Edits to a minibinder against a RepB family replication initiator

The target was a RepB family plasmid replication initiator protein from Psychrobacter, possibly a single domain of it: MSSKKSKNEVVKTHRLNTALQKLSLAEIRLMQLAIIDARETGTGIDTVTPLPIHASRYAEAFGVTRQTAYEVLIDAETSLFKRYFTFLDERDGKPVKSHWVSQAKYLDDEAIIEIMLTPAVVKEITRIDAIEAKTLFTRFAL

The starting design was a 66-residue minibinder: MSLKEAKRNFYRAAAKIKGKPDSEVSQEELDEFKQSALDYLEAAEKKYGPGMIALLIFIMYASLIL

Predicted starting complex, target first:
């Protein structure tokens, strides 16, 4: 049973709303690819193993050349690296500040960006039941 | 706004930008996408309860596929 739509929940939602409003389209798309790849492959969900983001996948998804995609992704990751968001800790309701990504490495020869997702992002990715994630995805794919 | 209505608005906004190069997405289209995502998040939170960062991540994920 939902016990509370408290002021803390409203503040938490507002902070996430602000975080989304600040992201560029490319930053959103980078995070989308990262989340999809991490969940599909199980890679990058342990905060130790880098997650490779292939420029070719961005290029195929969004109708640009591989080189253009790589340049867009580098710019997006550079900007995203500087961003952070705030949420309330479920254990005690106190604010926590986190980045989206904690590390990045650019493999120019392969047109790959290797990133590390932060623990807060990984926790949310792994927290969602895989069955519910597939159900949500399947319902929307039709 | 109902969850059904918010979902429909989000799908419509996401469809306008799906597959477009970043340079071809207008600021108006991007703003509509972000606002509809936020409206969908709010409606989902009212129906299903907390879990907002995970839901935000999955709304972003769904827009890539849809």
């Amino acid at each position: 049973m939902s016990s509370k739509k408290s002021k803390n929940e409203v503040v938490k939602t507002h902070r996430l709303n602000t975080a989304l409003q600040k992201l560029s389209l490319a930053e959103i798309r980078l995070m989308q690819l990262a989340i999809i790849d991490a969940r599909e492959t199980g890679t990058g969900i342990d905060t130790v193993t880098p997650l490779p983001i292939h420029a070719s996948r961005y290029a195929e998804a969004f109708g640009v050349t591989r080189q253009t995609a790589y340049e867009v992704l580098i710019d997006a990751e550079t900007s995203l690296f500087k961003r952070y968001f705030t949420f309330l800790d479920e254990r005690d309701g106190k604010p926590v500040k986190s980045h989206w990504v904690s590390q990045a490495k650019y493999l120019d020869d392969e047109a790959i960006i290797e990133i590390m997702l932060t623990p807060a992002v990984v926790k949310e990715i792994t927290r969602i039941d895989a069955i519910e994630a597939k159900t949500l995805f399947t319902r929307f794919a039709l | 706004m109902s969850l059904k209505e918010a979902k429909r608005n989000f799908y419509r906004a996401a469809a306008k930008i799906k597959g477009k190069p970043d340079s071809e997405v207008s600021q108006e289209e991007l703003d509509e996408f972000k606002q509809s995502a936020l409206d969908y998040l709010e409606a989902a939170e009212k129906k299903y309860g907390p879990g907002m960062i995970a839901l935000l991540i999955f709304i972003m994920y769904a827009s890539l596929i849809l």

The site was largely helical. Target residues L16, L20, L25, I28, I35, I36 and I128 offered a hydrophobic surface, interspersed with the polar Q21, R29, Q32, Y58 and E124. The binder met it mainly with its second and third helices and the loop following its first helix.

All structures and binding changes described here were computed, and none was measured experimentally. Each round edited the best binder so far, called the parent, and was compared with it.

Round 1 introduced D22S/K46R/S63K, which was predicted to bind much more weakly. Binder loop residue D22 had formed a salt bridge with target R29 and a hydrogen bond with target Y58; serine made neither. In the third helix, K63 exchanged a hydrogen bond to target Q32 for contact with target F140, while position 46 stayed off the interface. The lost polar bonds probably mattered, and the parent was kept.

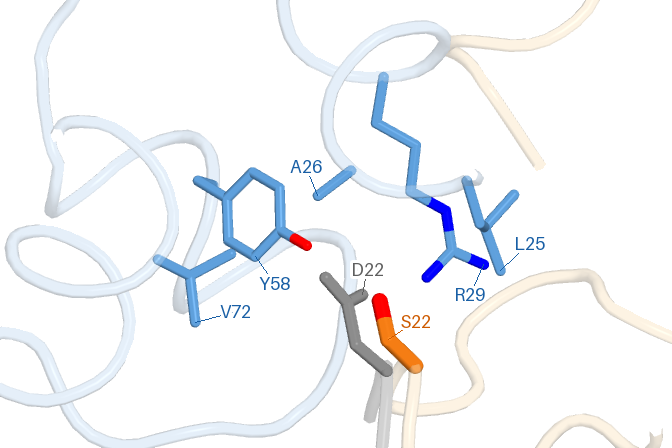
D22S near target L25, R29 and Y58, with the old side chain gray, the new one orange and target residues blue. Each close-up shows one of several predicted models, with close polar atoms joined by dashes; some don't hold up in repeat predictions, and the text doesn't count them.

In round 2, L56R/Y61W in the third helix was predicted to impair binding. Arginine lost the leucine's contact with target L20, and tryptophan lay against target I28 and Q32 instead of I36. The binder shifted and shed other hydrophobic contacts, suggesting that charge, added bulk or both fitted this face poorly. Neither edit was retained.

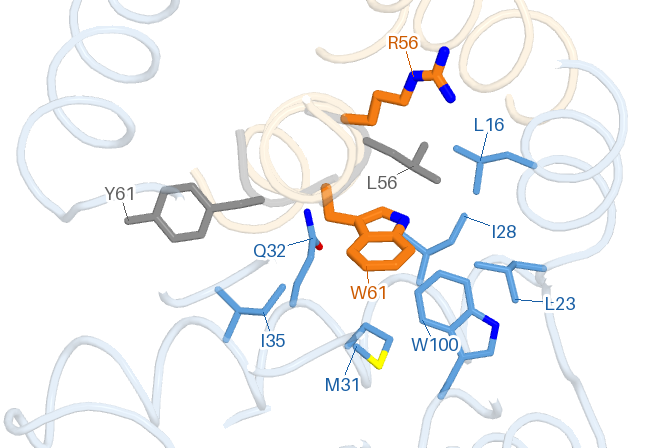
Y61W and L56R with target L16, I28, Q32 and I35.

Round 3 made Y11F/A44Y/A62W, one edit in each helix, and was predicted to be beneficial. W62 reached target E132 and R139, whereas alanine had touched F140. Y44 came to the edge of target I131, K134 and T135, and F11 made no steady contact. The larger rings plausibly extended the interface, though no single edit could be credited. This became the parent.

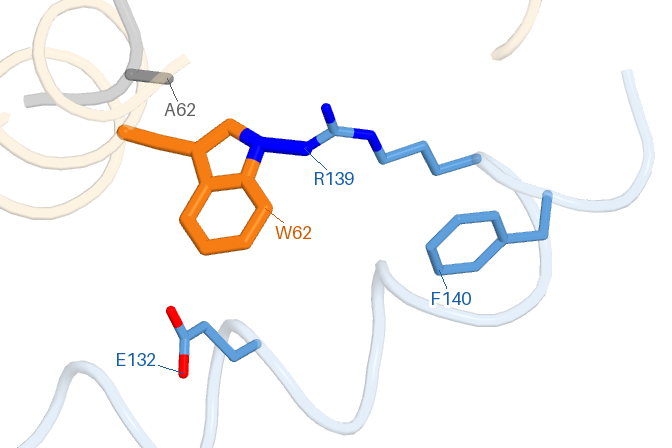
A62W with target E132, R139 and F140.

D22E, in round 4, was predicted to be strongly deleterious. Glutamate kept the negative charge and the hydrogen bond to target Y58, but lost the salt bridge with target R29. One extra methylene apparently misplaced the carboxylate, so aspartate stayed.

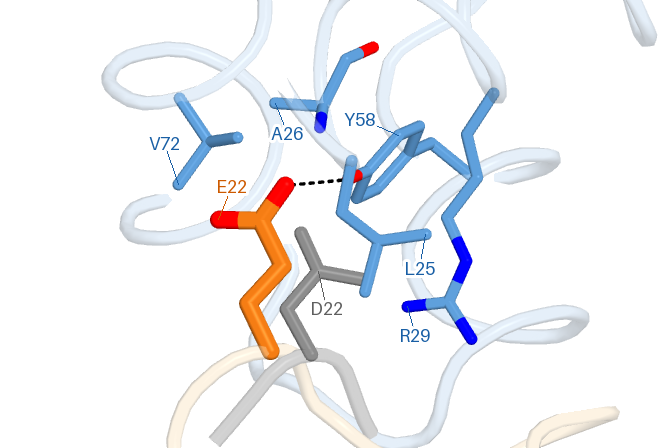
D22E with target L25, A26, R29 and Y58.

Round 5 combined I53G/W62A, with a large predicted loss of binding. Binder I53 had rested against target L16, F87 and E124; glycine offered only a backbone hydrogen bond to E124. Alanine gave up the tryptophan's contacts, and the pose moved. Both edits removed surface that could be buried, a likely cost, and both were discarded.

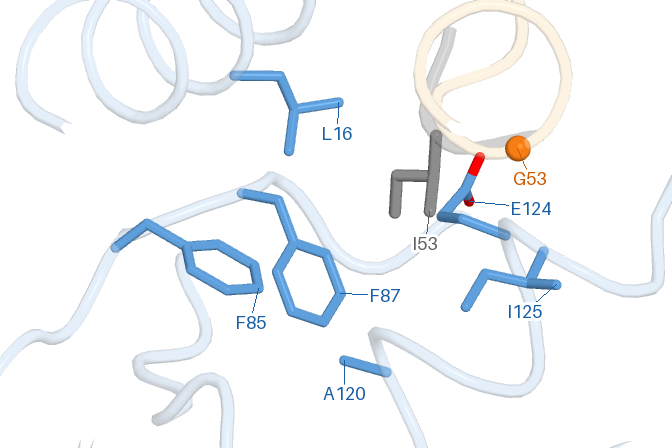
I53G with target L16, F85, F87 and E124.

For round 6, P21V/L30A/Y48L was predicted to be very harmful. The variant could not be placed reliably on the target. In the parent, loop residue P21 touched target V64, second-helix L30 touched target L25, and Y48 only grazed target K134. A looser loop or reduced hydrophobic cover might have been responsible. The parent stood.

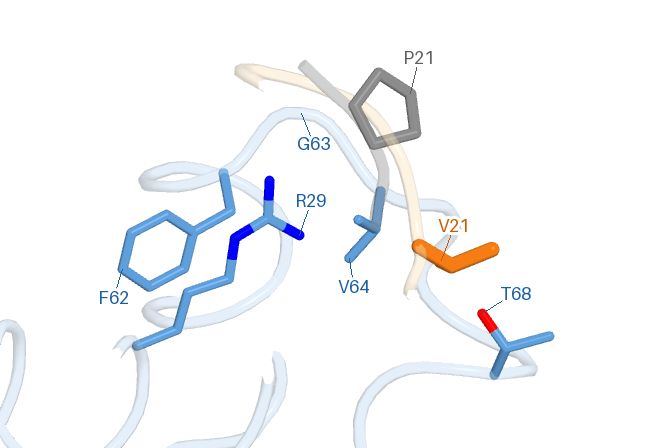
P21V with target R29, F62, G63 and V64.

Round 7 brought G19S/L55M, which was predicted to bind more tightly. In the third helix, methionine settled against target I131, which leucine had only brushed, and binder F58 gained contact with target I128. Loop residue 19 remained marginal, near target A61 and F62. The longer, flexible methionine may have fitted better, although the edits were not separated. Both were carried forward.

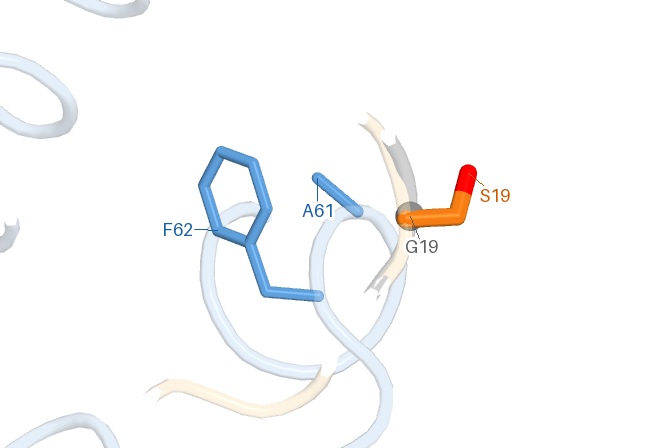
G19S beside target A61 and F62.

In round 8, P21K/A54D/I57R was predicted to impair binding severely. Binder I57 had nestled among target I35, E124, I125 and I128. Arginine instead formed salt bridges with target E90 and E124, close to the like-charged R127, while D54 lost alanine's contact with E124. K21 made a backbone hydrogen bond with target F62. The pose shifted, and the new polar bonds seemingly could not replace hydrophobic burial. The variant was dropped.

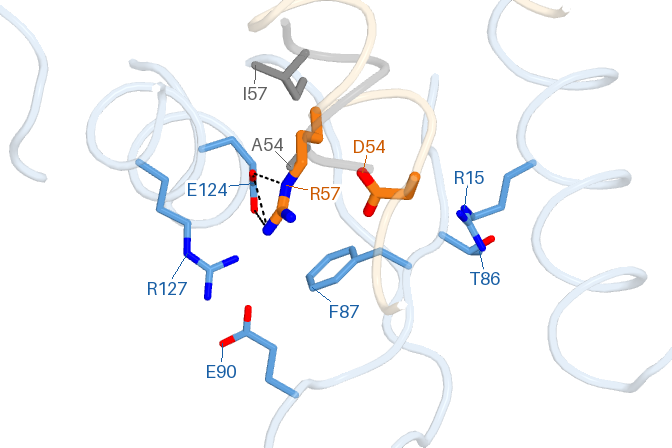
I57R and A54D near target E90, E124 and R127, with the old binder laid onto the new pose.

Round 9 tested D22N/K34M; much weaker binding was predicted, and no dependable arrangement emerged. Asparagine lacked the charge that had paired with target R29. Methionine, in the second helix, lacked the amino group suited to the hydrogen bonds that K34 had made with the backbone of target Q21 and L23. Either loss could have contributed, and the parent was unchanged.

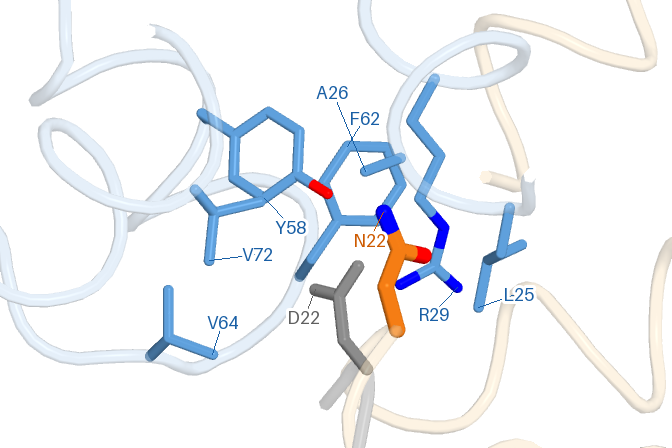
D22N near target R29 and Y58, with the variant laid onto the parent's pose.

Round 10 made D22S alone, which was predicted to be highly deleterious. Serine still touched target L25 but bonded to neither R29 nor Y58. Together with the glutamate result, this implied that the position needed both the charge and the length of aspartate, which was kept.

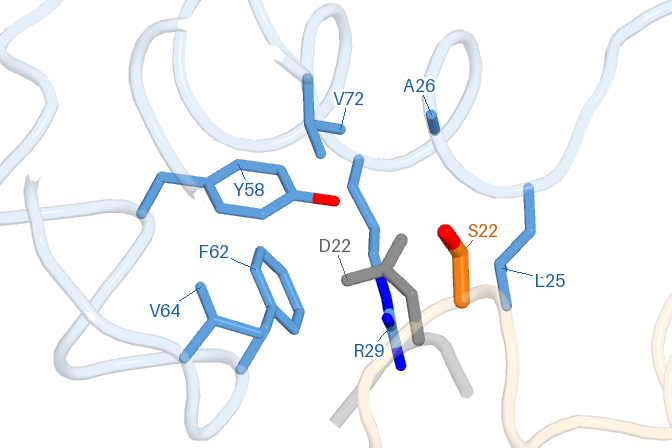
D22S with target L25, R29 and Y58.

K7R/S19G/Y44E, in round 11, was predicted to be harmful. Arginine in the first helix lost the lysine's hydrogen bond to the backbone of target T135. Glutamate lost the tyrosine's contact with target I131 and formed no salt bridge with nearby K134, while position 19 stayed peripheral. A weaker hold on this edge was a plausible cause, and the edits were rejected.

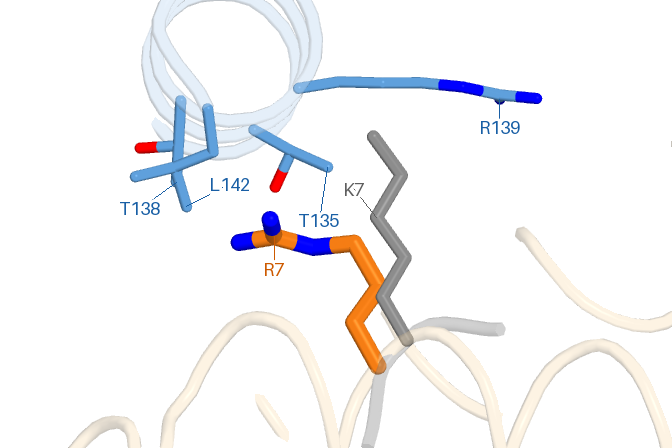
K7R with target T135, T138, R139 and L142.

With K20A/F33I/L56S in round 12, the binder was predicted to bind far more weakly and had no trustworthy placement. In the parent, F33 met target I28 and L56 met target L20 and W100. Shrinking both probably weakened the hydrophobic face. K20 had bonded to target R29 through backbone, so the effect of alanine was less clear. None was adopted.

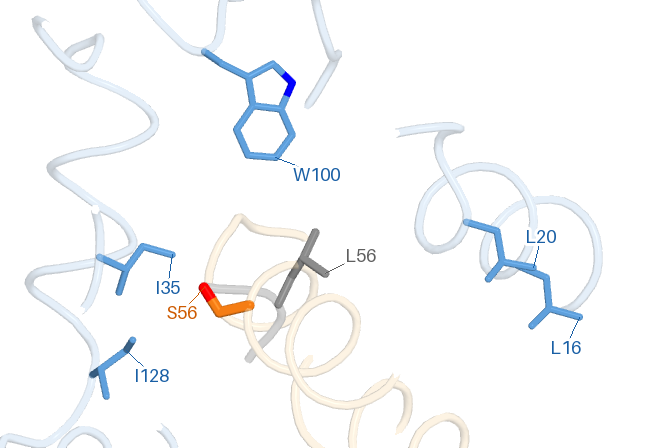
L56S with target L16, L20, I35 and W100.

Round 13 introduced V25F/Y61D, predicted to impair binding greatly. The complex was too uncertain to interpret, but the parent's Y61 had covered target I35, I36, R39 and I128, a mostly nonpolar patch ill-suited to a small acid. Phenylalanine in the loop might also have crowded target L25, which valine had touched. The parent remained.

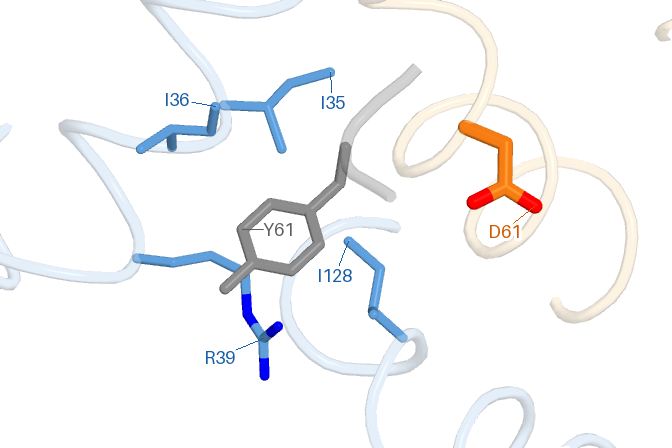
Y61D near target I35, I36, R39 and I128, with the variant laid onto the parent's pose.

In round 14, L38Y/G51Q was predicted to be very harmful, again without a credible binding mode. Second-helix L38 had fitted against target N17, L20 and Q21, where tyrosine may have been too large. G51 had no steady target contact, but glutamine could have strained the turn into the third helix. Both were set aside.

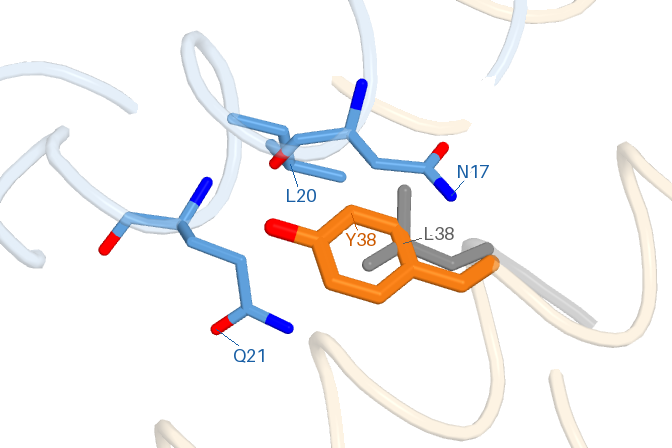
L38Y near target N17, L20 and Q21, with the variant laid onto the parent's pose.

Round 15 changed the third helix with I53S/A54F/F58M, and the prediction was strongly deleterious. S53 hydrogen-bonded to target E124 but left L16 and F87. F54 lost alanine's contact with target E124, and M58 lost the ring's contacts with target I128, I131 and E132. The binder moved, probably because this face no longer matched the target's shape. The parent was retained.

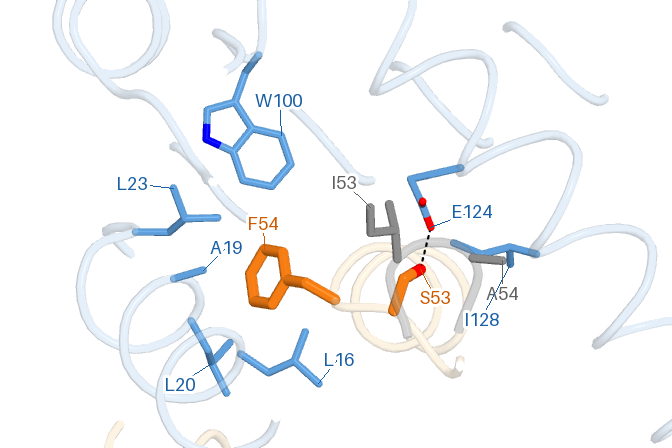
I53S and A54F with target L16, W100, E124 and I128.

P21V/Y44V, in round 16, was predicted to bind much more weakly. V21 touched target V64, but V44 no longer reached target I131, and the pose shifted. Every variant lacking P21 had fared poorly, consistent with proline shaping the loop, though it was never changed alone. Neither edit was kept.

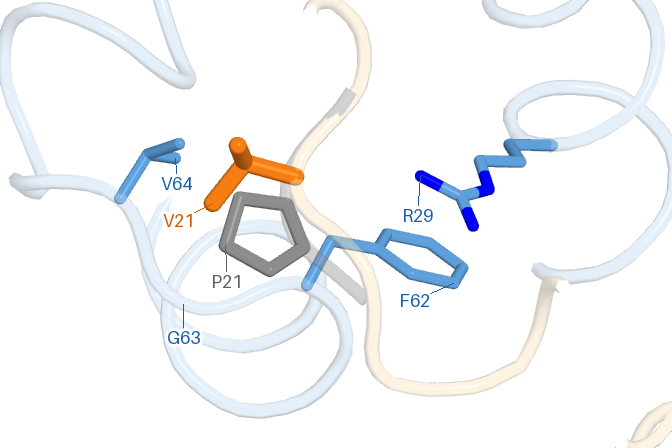
P21V beside target R29, F62, G63 and V64.

Round 17 made I53L, which was predicted to improve binding. Leucine preserved the contacts with target L16, F87 and E124 and added F85 and A120. Elsewhere, binder Y61 gained a hydrogen bond to target R39, while binder I57 lost contact with target I128. Moving the branch outward apparently filled a pocket that glycine and serine could not, and the edit was accepted.

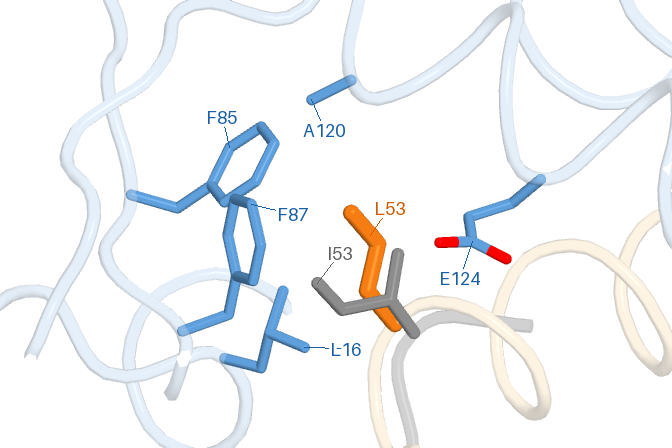
I53L with target L16, F85, F87, A120 and E124.

The best design carried Y11F/G19S/A44Y/I53L/L55M/A62W and was predicted to bind far more tightly than the starting design, with a confidently modelled interface: MSLKEAKRNFFRAAAKIKSKPDSEVSQEELDEFKQSALDYLEAYEKKYGPGMLAMLIFIMYWSLIL

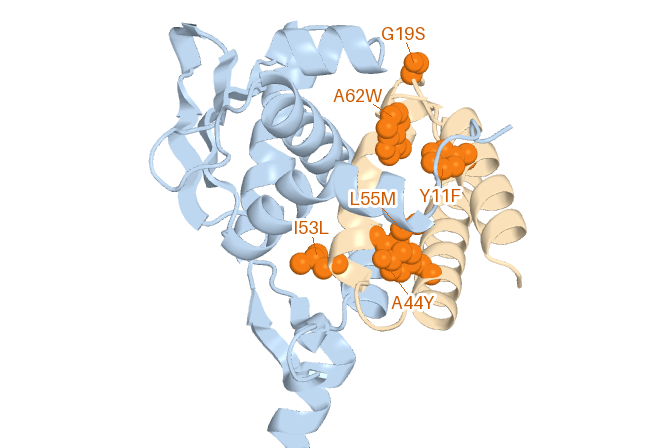
The final complex, with the target pale blue, the binder pale orange and side chains differing from the start as orange spheres.

For this target, the predictions favored a close-fitting hydrophobic face held by well-placed polar bonds. Single edits gave the clearest evidence: aspartate at binder position 22, pairing with target R29 and Y58, and leucine at 53, in the pocket lined by target L16, F85 and F87.

Combined edits less directly supported nonpolar side chains at binder positions 33, 38, 56, 57 and 58, a small residue at 54, proline at 21, and lysine at 34 to bond with the target backbone. They also favored tyrosine at 61, against target I35, I36 and R39, and aromatic rings at 44 and 62, which finally lay against target I131 and F137, respectively. The predictions argued against changing the length or charge of binder residue 22, shrinking the hydrophobic contacts, adding bulk at 38 or 54, and placing charges at 56, 57 or 61, even where new salt bridges could form.